# A nanobody against a Hyphomonas lipocalin-like protein

A tryptophan on a β-strand is the landmark of this site on the lipocalin-like domain-containing protein from Hyphomonas, a surface it shares with several tyrosines, glutamates and arginines. The binder is a nanobody (VHH). All structures and effects on binding here are computed, so they are plausible estimates rather than measurements.

Target sequence: MGLNPNYAAVSGRQQVTGRWAITLPGEFNRREEEAGLCFWRPGLTIWLTAYGAEDGMTIEQRLARDRGNASPEATDMVESHEDGVGRLSYRLAETRADGVIVNGLYSYVHGEAGQVMVAAYFDSDTDLEAARKVSASITYTG

Starting nanobody: EVQLVESGGGVVQPGGSLRLSCVASRIDISGNPMAWYRQTPGNQRDWLATIPSKHPKAYADSVKGRFTVSRDNAKNTVYLQMNSLRPEDTALYYCRDLINQYWGQGTLVTVSS

Predicted structure:
Amino acid sequence: MGLNPNYAAVSGRQQVTGRWAITLPGEFNRREEEAGLCFWRPGLTIWLTAYGAEDGMTIEQRLARDRGNASPEATDMVESHEDGVGRLSYRLAETRADGVIVNGLYSYVHGEAGQVMVAAYFDSDTDLEAARKVSASITYTG
Amino acid sequence: EVQLVESGGGVVQPGGSLRLSCVASRIDISGNPMAWYRQTPGNQRDWLATIPSKHPKAYADSVKGRFTVSRDNAKNTVYLQMNSLRPEDTALYYCRDLINQYWGQGTLVTVSS
């Protein structure tokens, strides 16, 4: 049980695309890809994608879009807009043919100059709590 | 052992359509978020589309409106429907399991007259 030695192992504060930062609660492998940034460890895979702000859309309008696009099967939906930061998160679950449940936590963080979407796939309640900590730690740095 | 096998590539004229398939064996991808990428010689693989289980699908701007990702979990298969193909869509196309980090071997698509 451990990280993949062929990829970097990182912990703590991590810069995402130069404008955003997150904090990892423990050690994860890290891989940067054109489509996004991946952090993973056994039981928890986290994908982050950062975007610039769309012209003419307020944070409230971006939150409404994300809420409106969410699957009707989403659960545990939480939304806030405080101190210039809009946040939306929710869970989705899928039962595989073999009966294993694939759990996802989807989080959106909106600031004046951009946004981050996080898709976290977790095995356990402990992994879910780690995913929530990562999402809550997202800060604009730039 | 674990395999993602893409198929359905070939030669097609501009404006044409192709449907790619990605079949998984010795790994259950039903319910997993899956993605399609493509690669031209000398370049990194470009992300095209992601199909999470119940979360909204996402597409790269370059293919939005022309490509559609879908899945058949009973067949352990993901599809990429490619319409209105252009010469710049010529590439090796890969599918990927975004949780387990497996890649397929690729299927070649050539768009030329």

Numbering is sequential along each chain, with no antibody scheme. Each mutant is compared with the parent sequence, the best design up to that point.

Mutant 1. S30A in CDR1 and S53R in CDR2 are together predicted to be strongly deleterious. Binder S30 hydrogen bonds to the backbone of target A97, and S53 to target E94. Both hydroxyls are removed, but the mutant cannot be placed reliably, and neither mutation can be blamed alone.

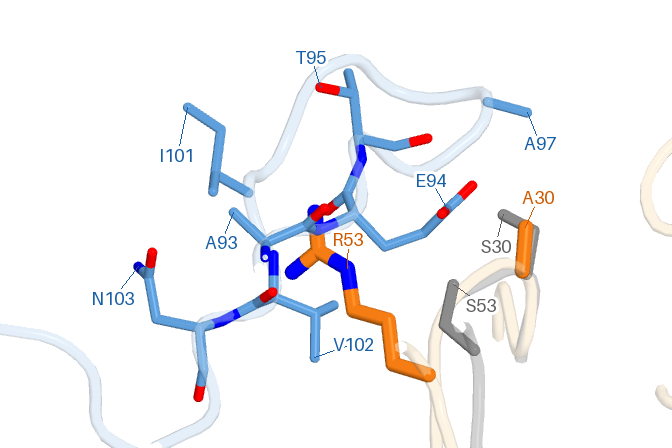
S30A and S53R overlaid on the parent pose near target E94 and A97, with old side chains gray, new ones orange and target residues blue. Dashes in these pictures mark polar contacts in a single prediction; only those that persist from model to model count as bonds in the text.

Mutant 2. D28S and P33L, both in CDR1, are predicted to destabilize the complex greatly. Binder D28 lies against target R96 and D98 and hydrogen bonds to both, while P33 rests on target Y121. No dependable binding mode emerges to show which change matters.

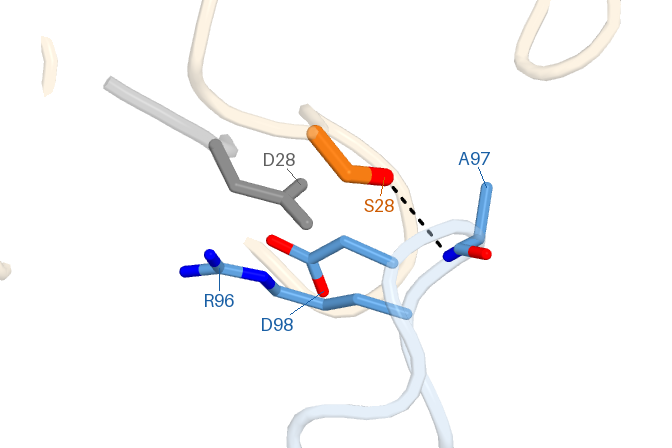
D28S beside target R96, A97 and D98.

Mutant 3. With K54R in CDR2, predicted affinity is much lower. The lysine forms salt bridges with target E73 and E94, touches L92 and hydrogen bonds to the A93 backbone. Arginine keeps the charge, so its broader tip may be the problem, though its placement is uncertain.

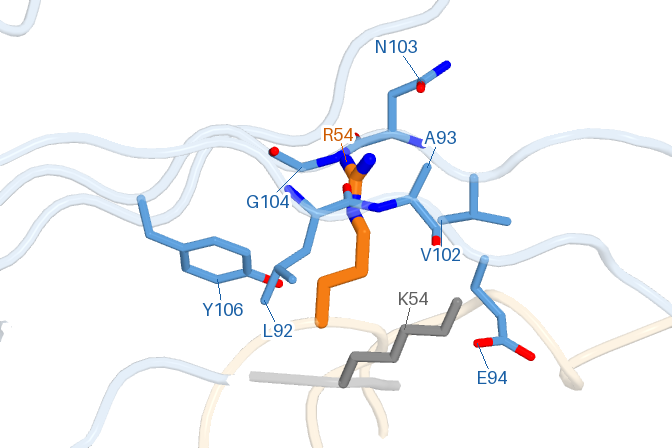
K54R overlaid on the parent pose near target L92, A93 and E94.

Mutant 4. D28E and S30V in CDR1 are predicted to be strongly beneficial. E28 keeps its hold on target R96 but loses the hydrogen bond to D98. Position 30 trades its bond to target A97 for packing against E94 and R96, plus a backbone hydrogen bond to R96. Binder N32 also gains a bond to that arginine, while K54 loses its salt bridge to target E94. Valine plausibly suits the aliphatic stems of these charged residues, but its effect is not isolated. Both mutations are carried forward.

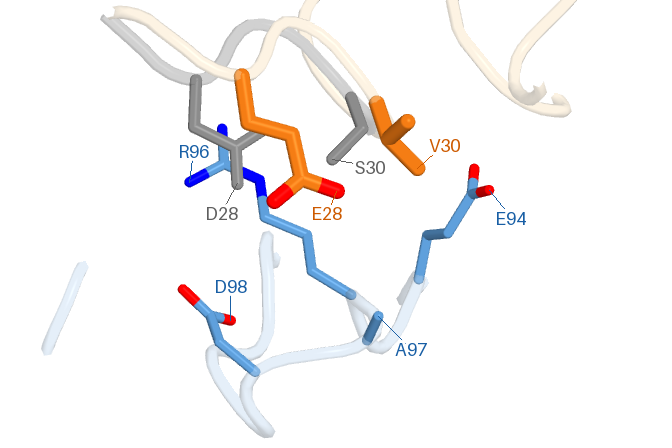
D28E and S30V with target E94, R96, A97 and D98.

Mutant 5. G31E in CDR1 is predicted to destabilize the complex severely. The glycine only grazes target E94 and V102. The mutant has no trustworthy pose, but added bulk and a negative charge near E94 are likely liabilities.

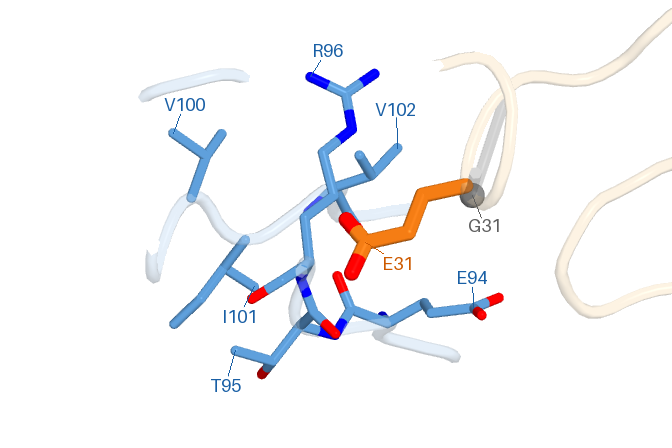
G31E overlaid on the parent pose near target E94, R96 and V102.

Mutant 6. R96Q and I99L in CDR3 give much lower predicted affinity. Binder R96 forms a salt bridge with target E33, despite lying near target R31, and I99 contacts target Y121. Glutamine cannot keep the charge pair, although the leucine may also contribute, and the modelled complex is too uncertain to say.

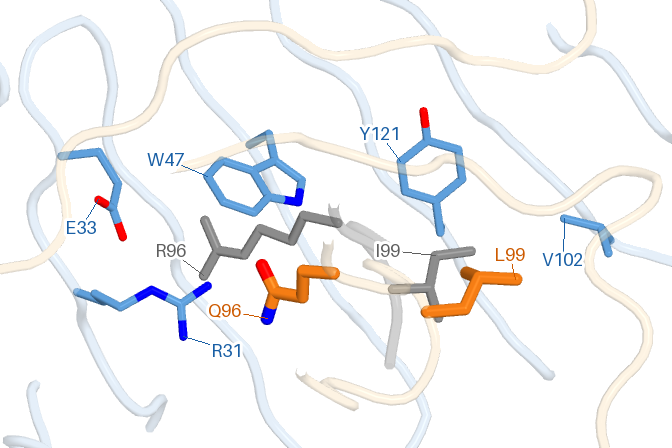
Binder R96Q and I99L with target R31, E33, W47 and Y121.

Mutant 7. P33A in CDR1 is predicted to be strongly deleterious. Alanine still touches target Y121, but binder V30 and N32 lose their hydrogen bonds to target R96, and K54 loses its bond to target A93. Binder E28 gains one to target A97. The smaller side chain may support the loop less well.

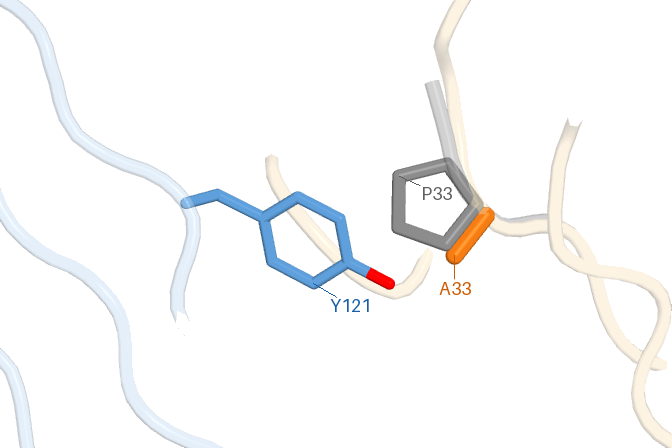
P33A beside target Y121.

Mutant 8. Q101E in CDR3 is predicted to stabilize the complex. Glutamine hydrogen bonds to target R31, whereas glutamate makes a salt bridge with it and a hydrogen bond to target Y7. The charge pair probably drives the gain, though the pose also shifts: CDR1 picks up contacts with target A97 and V102 and gives up two hydrogen bonds to target R96. E101 joins the parent sequence.

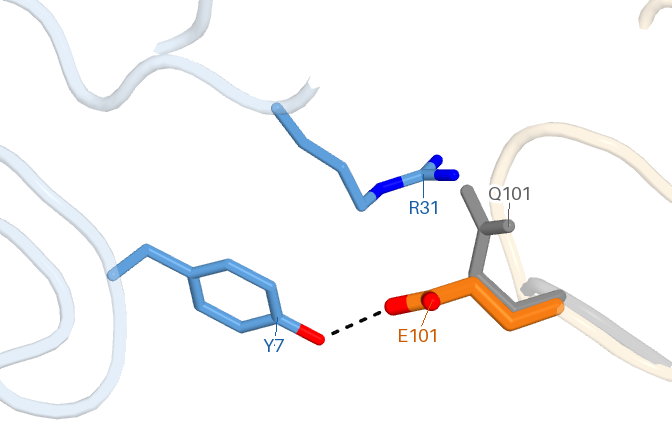
Q101E with target Y7 and R31, the old binder overlaid on the new pose.

Mutant 9. With V30R in CDR1, predicted affinity is lower. Arginine adds a salt bridge to target E94 but drops valine's contact with V102. The pose moves, separating binder P33 from target W47 and framework Y37 from target A35. These losses seem to outweigh the new charge pair.

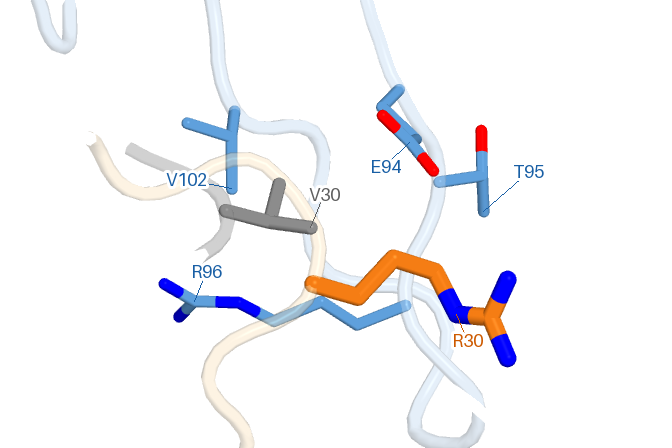
V30R with target E94, R96 and V102.

Mutant 10. K54M and P56Y in CDR2 are predicted to be deleterious. Proline contacts target Y106, and tyrosine extends this to Y108, M117 and A119, with hydrogen bonds to the S107 and V118 backbones. Methionine loses the lysine's salt bridge to target E73 and finds no lasting partner. Either the lost charge or the bulky ring could be responsible.

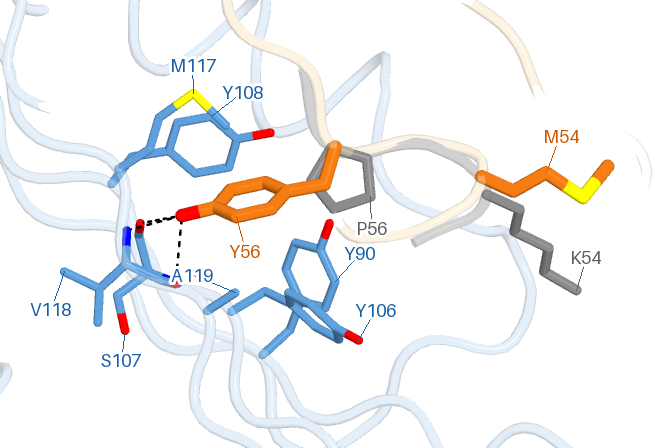
K54M and P56Y with target Y106, S107, Y108, M117 and V118.

Mutant 11. S53L in CDR2 is predicted to destabilize the complex greatly. The serine now sits against target Y106, and the leucine mutant has no credible pose. Space here may be too tight for a larger side chain.

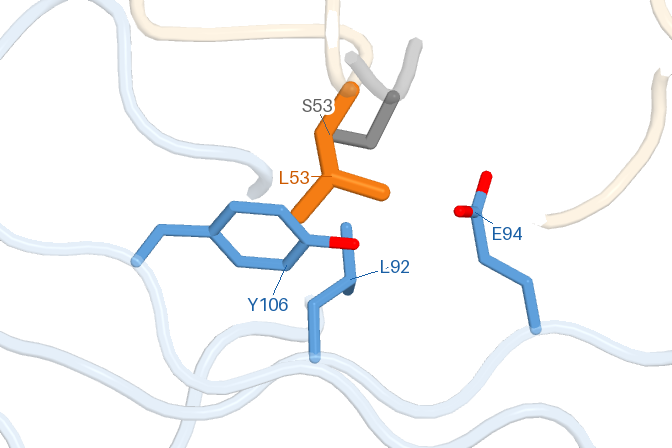
S53L overlaid on the parent pose near target L92, E94 and Y106.

Mutant 12. S53K in CDR2 and L98T in CDR3 give much lower predicted affinity. Lysine replaces the serine beside target Y106, and threonine offers less nonpolar surface where leucine lies against target A35 and W47. The binding mode is unresolved. Crowding at 53 would fit all three substitutions tried there, although only leucine is tested alone.

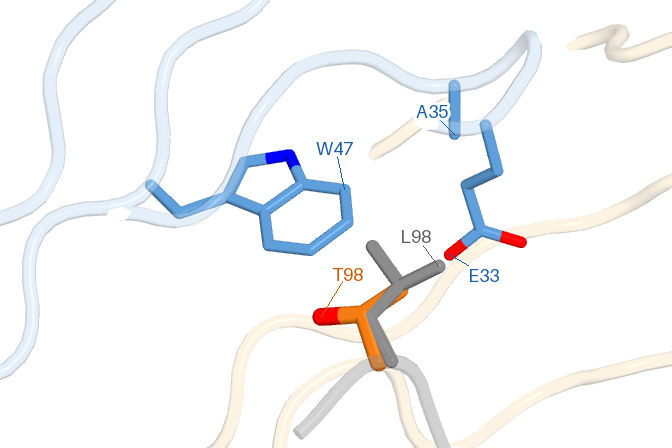
L98T overlaid on the parent pose near target E33, A35 and W47.

Mutant 13. E28D and P33V in CDR1 are predicted to be beneficial. The restored aspartate keeps the contact with target R96 and the hydrogen bond to the A97 backbone. Valine, like proline, meets target W47 and Y121. Elsewhere, binder P56 and K57 gain contacts with target Y108. The local contacts change too little to explain the result, and both mutations are kept.

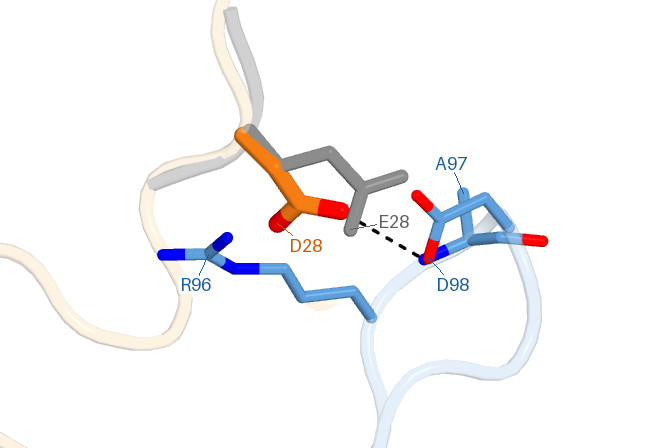
E28D beside target R96, A97 and D98.

Mutant 14. H55N in CDR2 is predicted to destabilize the complex. Asparagine preserves the hydrogen bond to the backbone of target N69 but no longer touches A70 or S71, and binder V30 loses a backbone bond to target R96. The histidine ring apparently supplies useful packing as well as a donor.

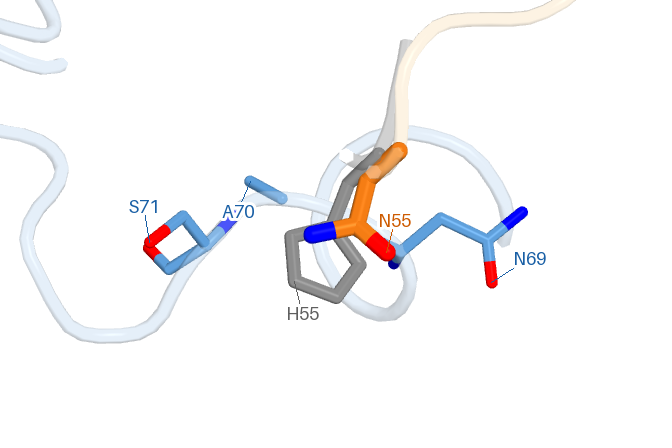
H55N with target N69, A70 and S71.

Mutant 15. With V33P in CDR1 and A58P in CDR2, predicted affinity is lower. Position 33 still meets target W47 and Y121, and position 58 still meets target T49, Y51 and M117. However, binder T50, H55 and K57 lose contacts with target M117, A70 and Y108, respectively. Either proline could be displacing CDR2.

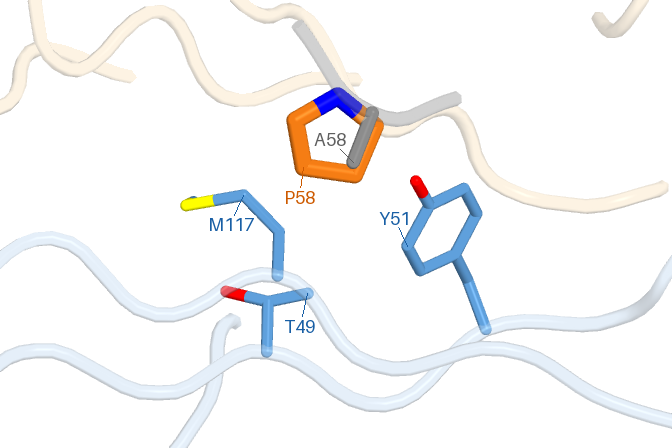
A58P with target T49, Y51 and M117.

Mutant 16. D28G in CDR1 is predicted to be deleterious. Aspartate leans on target R96 and hydrogen bonds to the A97 backbone, whereas glycine hardly reaches the arginine. Losing this anchor, perhaps with added loop flexibility, is the likely cost.

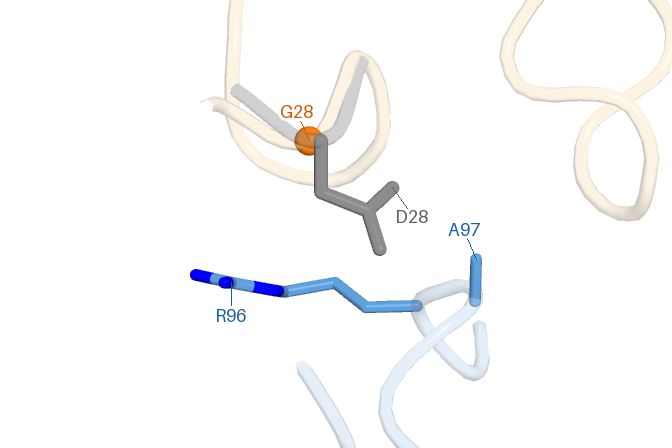
D28G beside target R96 and A97.

Mutant 17. P56N in CDR2 is predicted to stabilize the complex. Proline rests against target Y106 and Y108. Asparagine keeps the Y106 contact and hydrogen bonds to target Y90 and Y108. Pairing an amide with these tyrosines appears to outweigh the loss of binder S53's bond to target E94, K57's bond to Y108 and P52's contact with Y106. The mutation is retained.

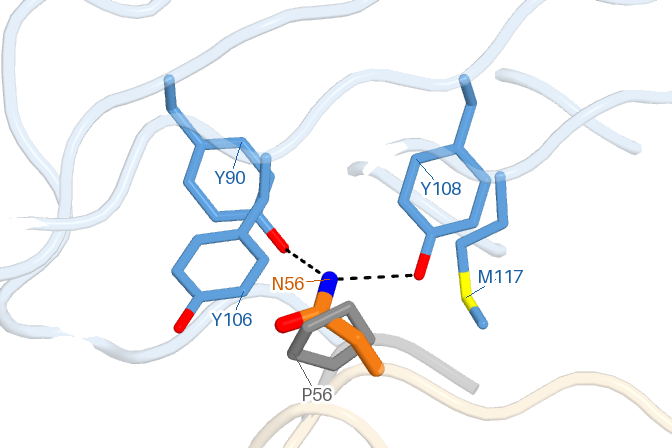
P56N with target Y90, Y106, Y108 and M117.

The best design overall is mutant 17, which differs from the start by S30V, P33V, P56N and Q101E. Its predicted affinity is much higher, and its interface is modelled with confidence.

Final nanobody: EVQLVESGGGVVQPGGSLRLSCVASRIDIVGNVMAWYRQTPGNQRDWLATIPSKHNKAYADSVKGRFTVSRDNAKNTVYLQMNSLRPEDTALYYCRDLINEYWGQGTLVTVSS

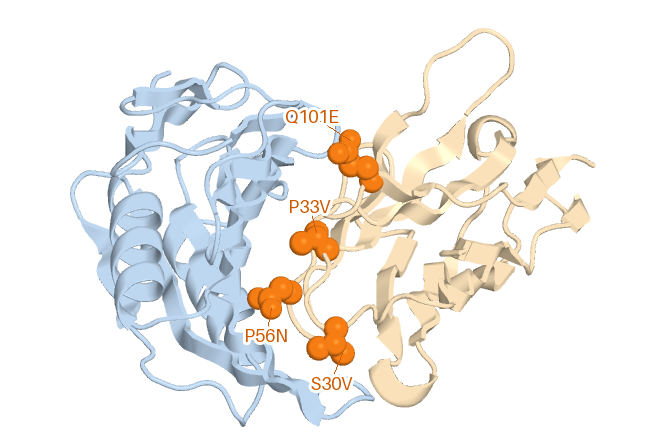
The whole final complex, with the target pale blue, the binder pale orange and side chains that differ from the start as orange spheres.

In CDR1, the predictions favor an acidic side chain at 28 reaching the backbone of target A97, valine at 30 against target E94, R96 and V102, and valine at 33 against target W47 and Y121. Both valines enter alongside another mutation, so their individual contributions are less certain. In CDR2, they favor a small serine at 53, histidine at 55 along target N69 to S71, and an amide at 56 between target Y90 and Y108.

In CDR3, the favored pattern is complementary charge, with binder E101 facing target R31 and binder R96 facing target E33, while the nonpolar L98 and I99 cover target W47. Binder framework residues Y37, W47, K64 and N73 add contacts that remain untested.

The predictions argue against glutamate at 31, larger residues at 53, and trimming 28 to glycine or 33 to alanine. They also disfavor both mutants that replace K54, even though it has no steady contact in the final model. An added salt bridge is best avoided where it costs existing packing, as with arginine at 30.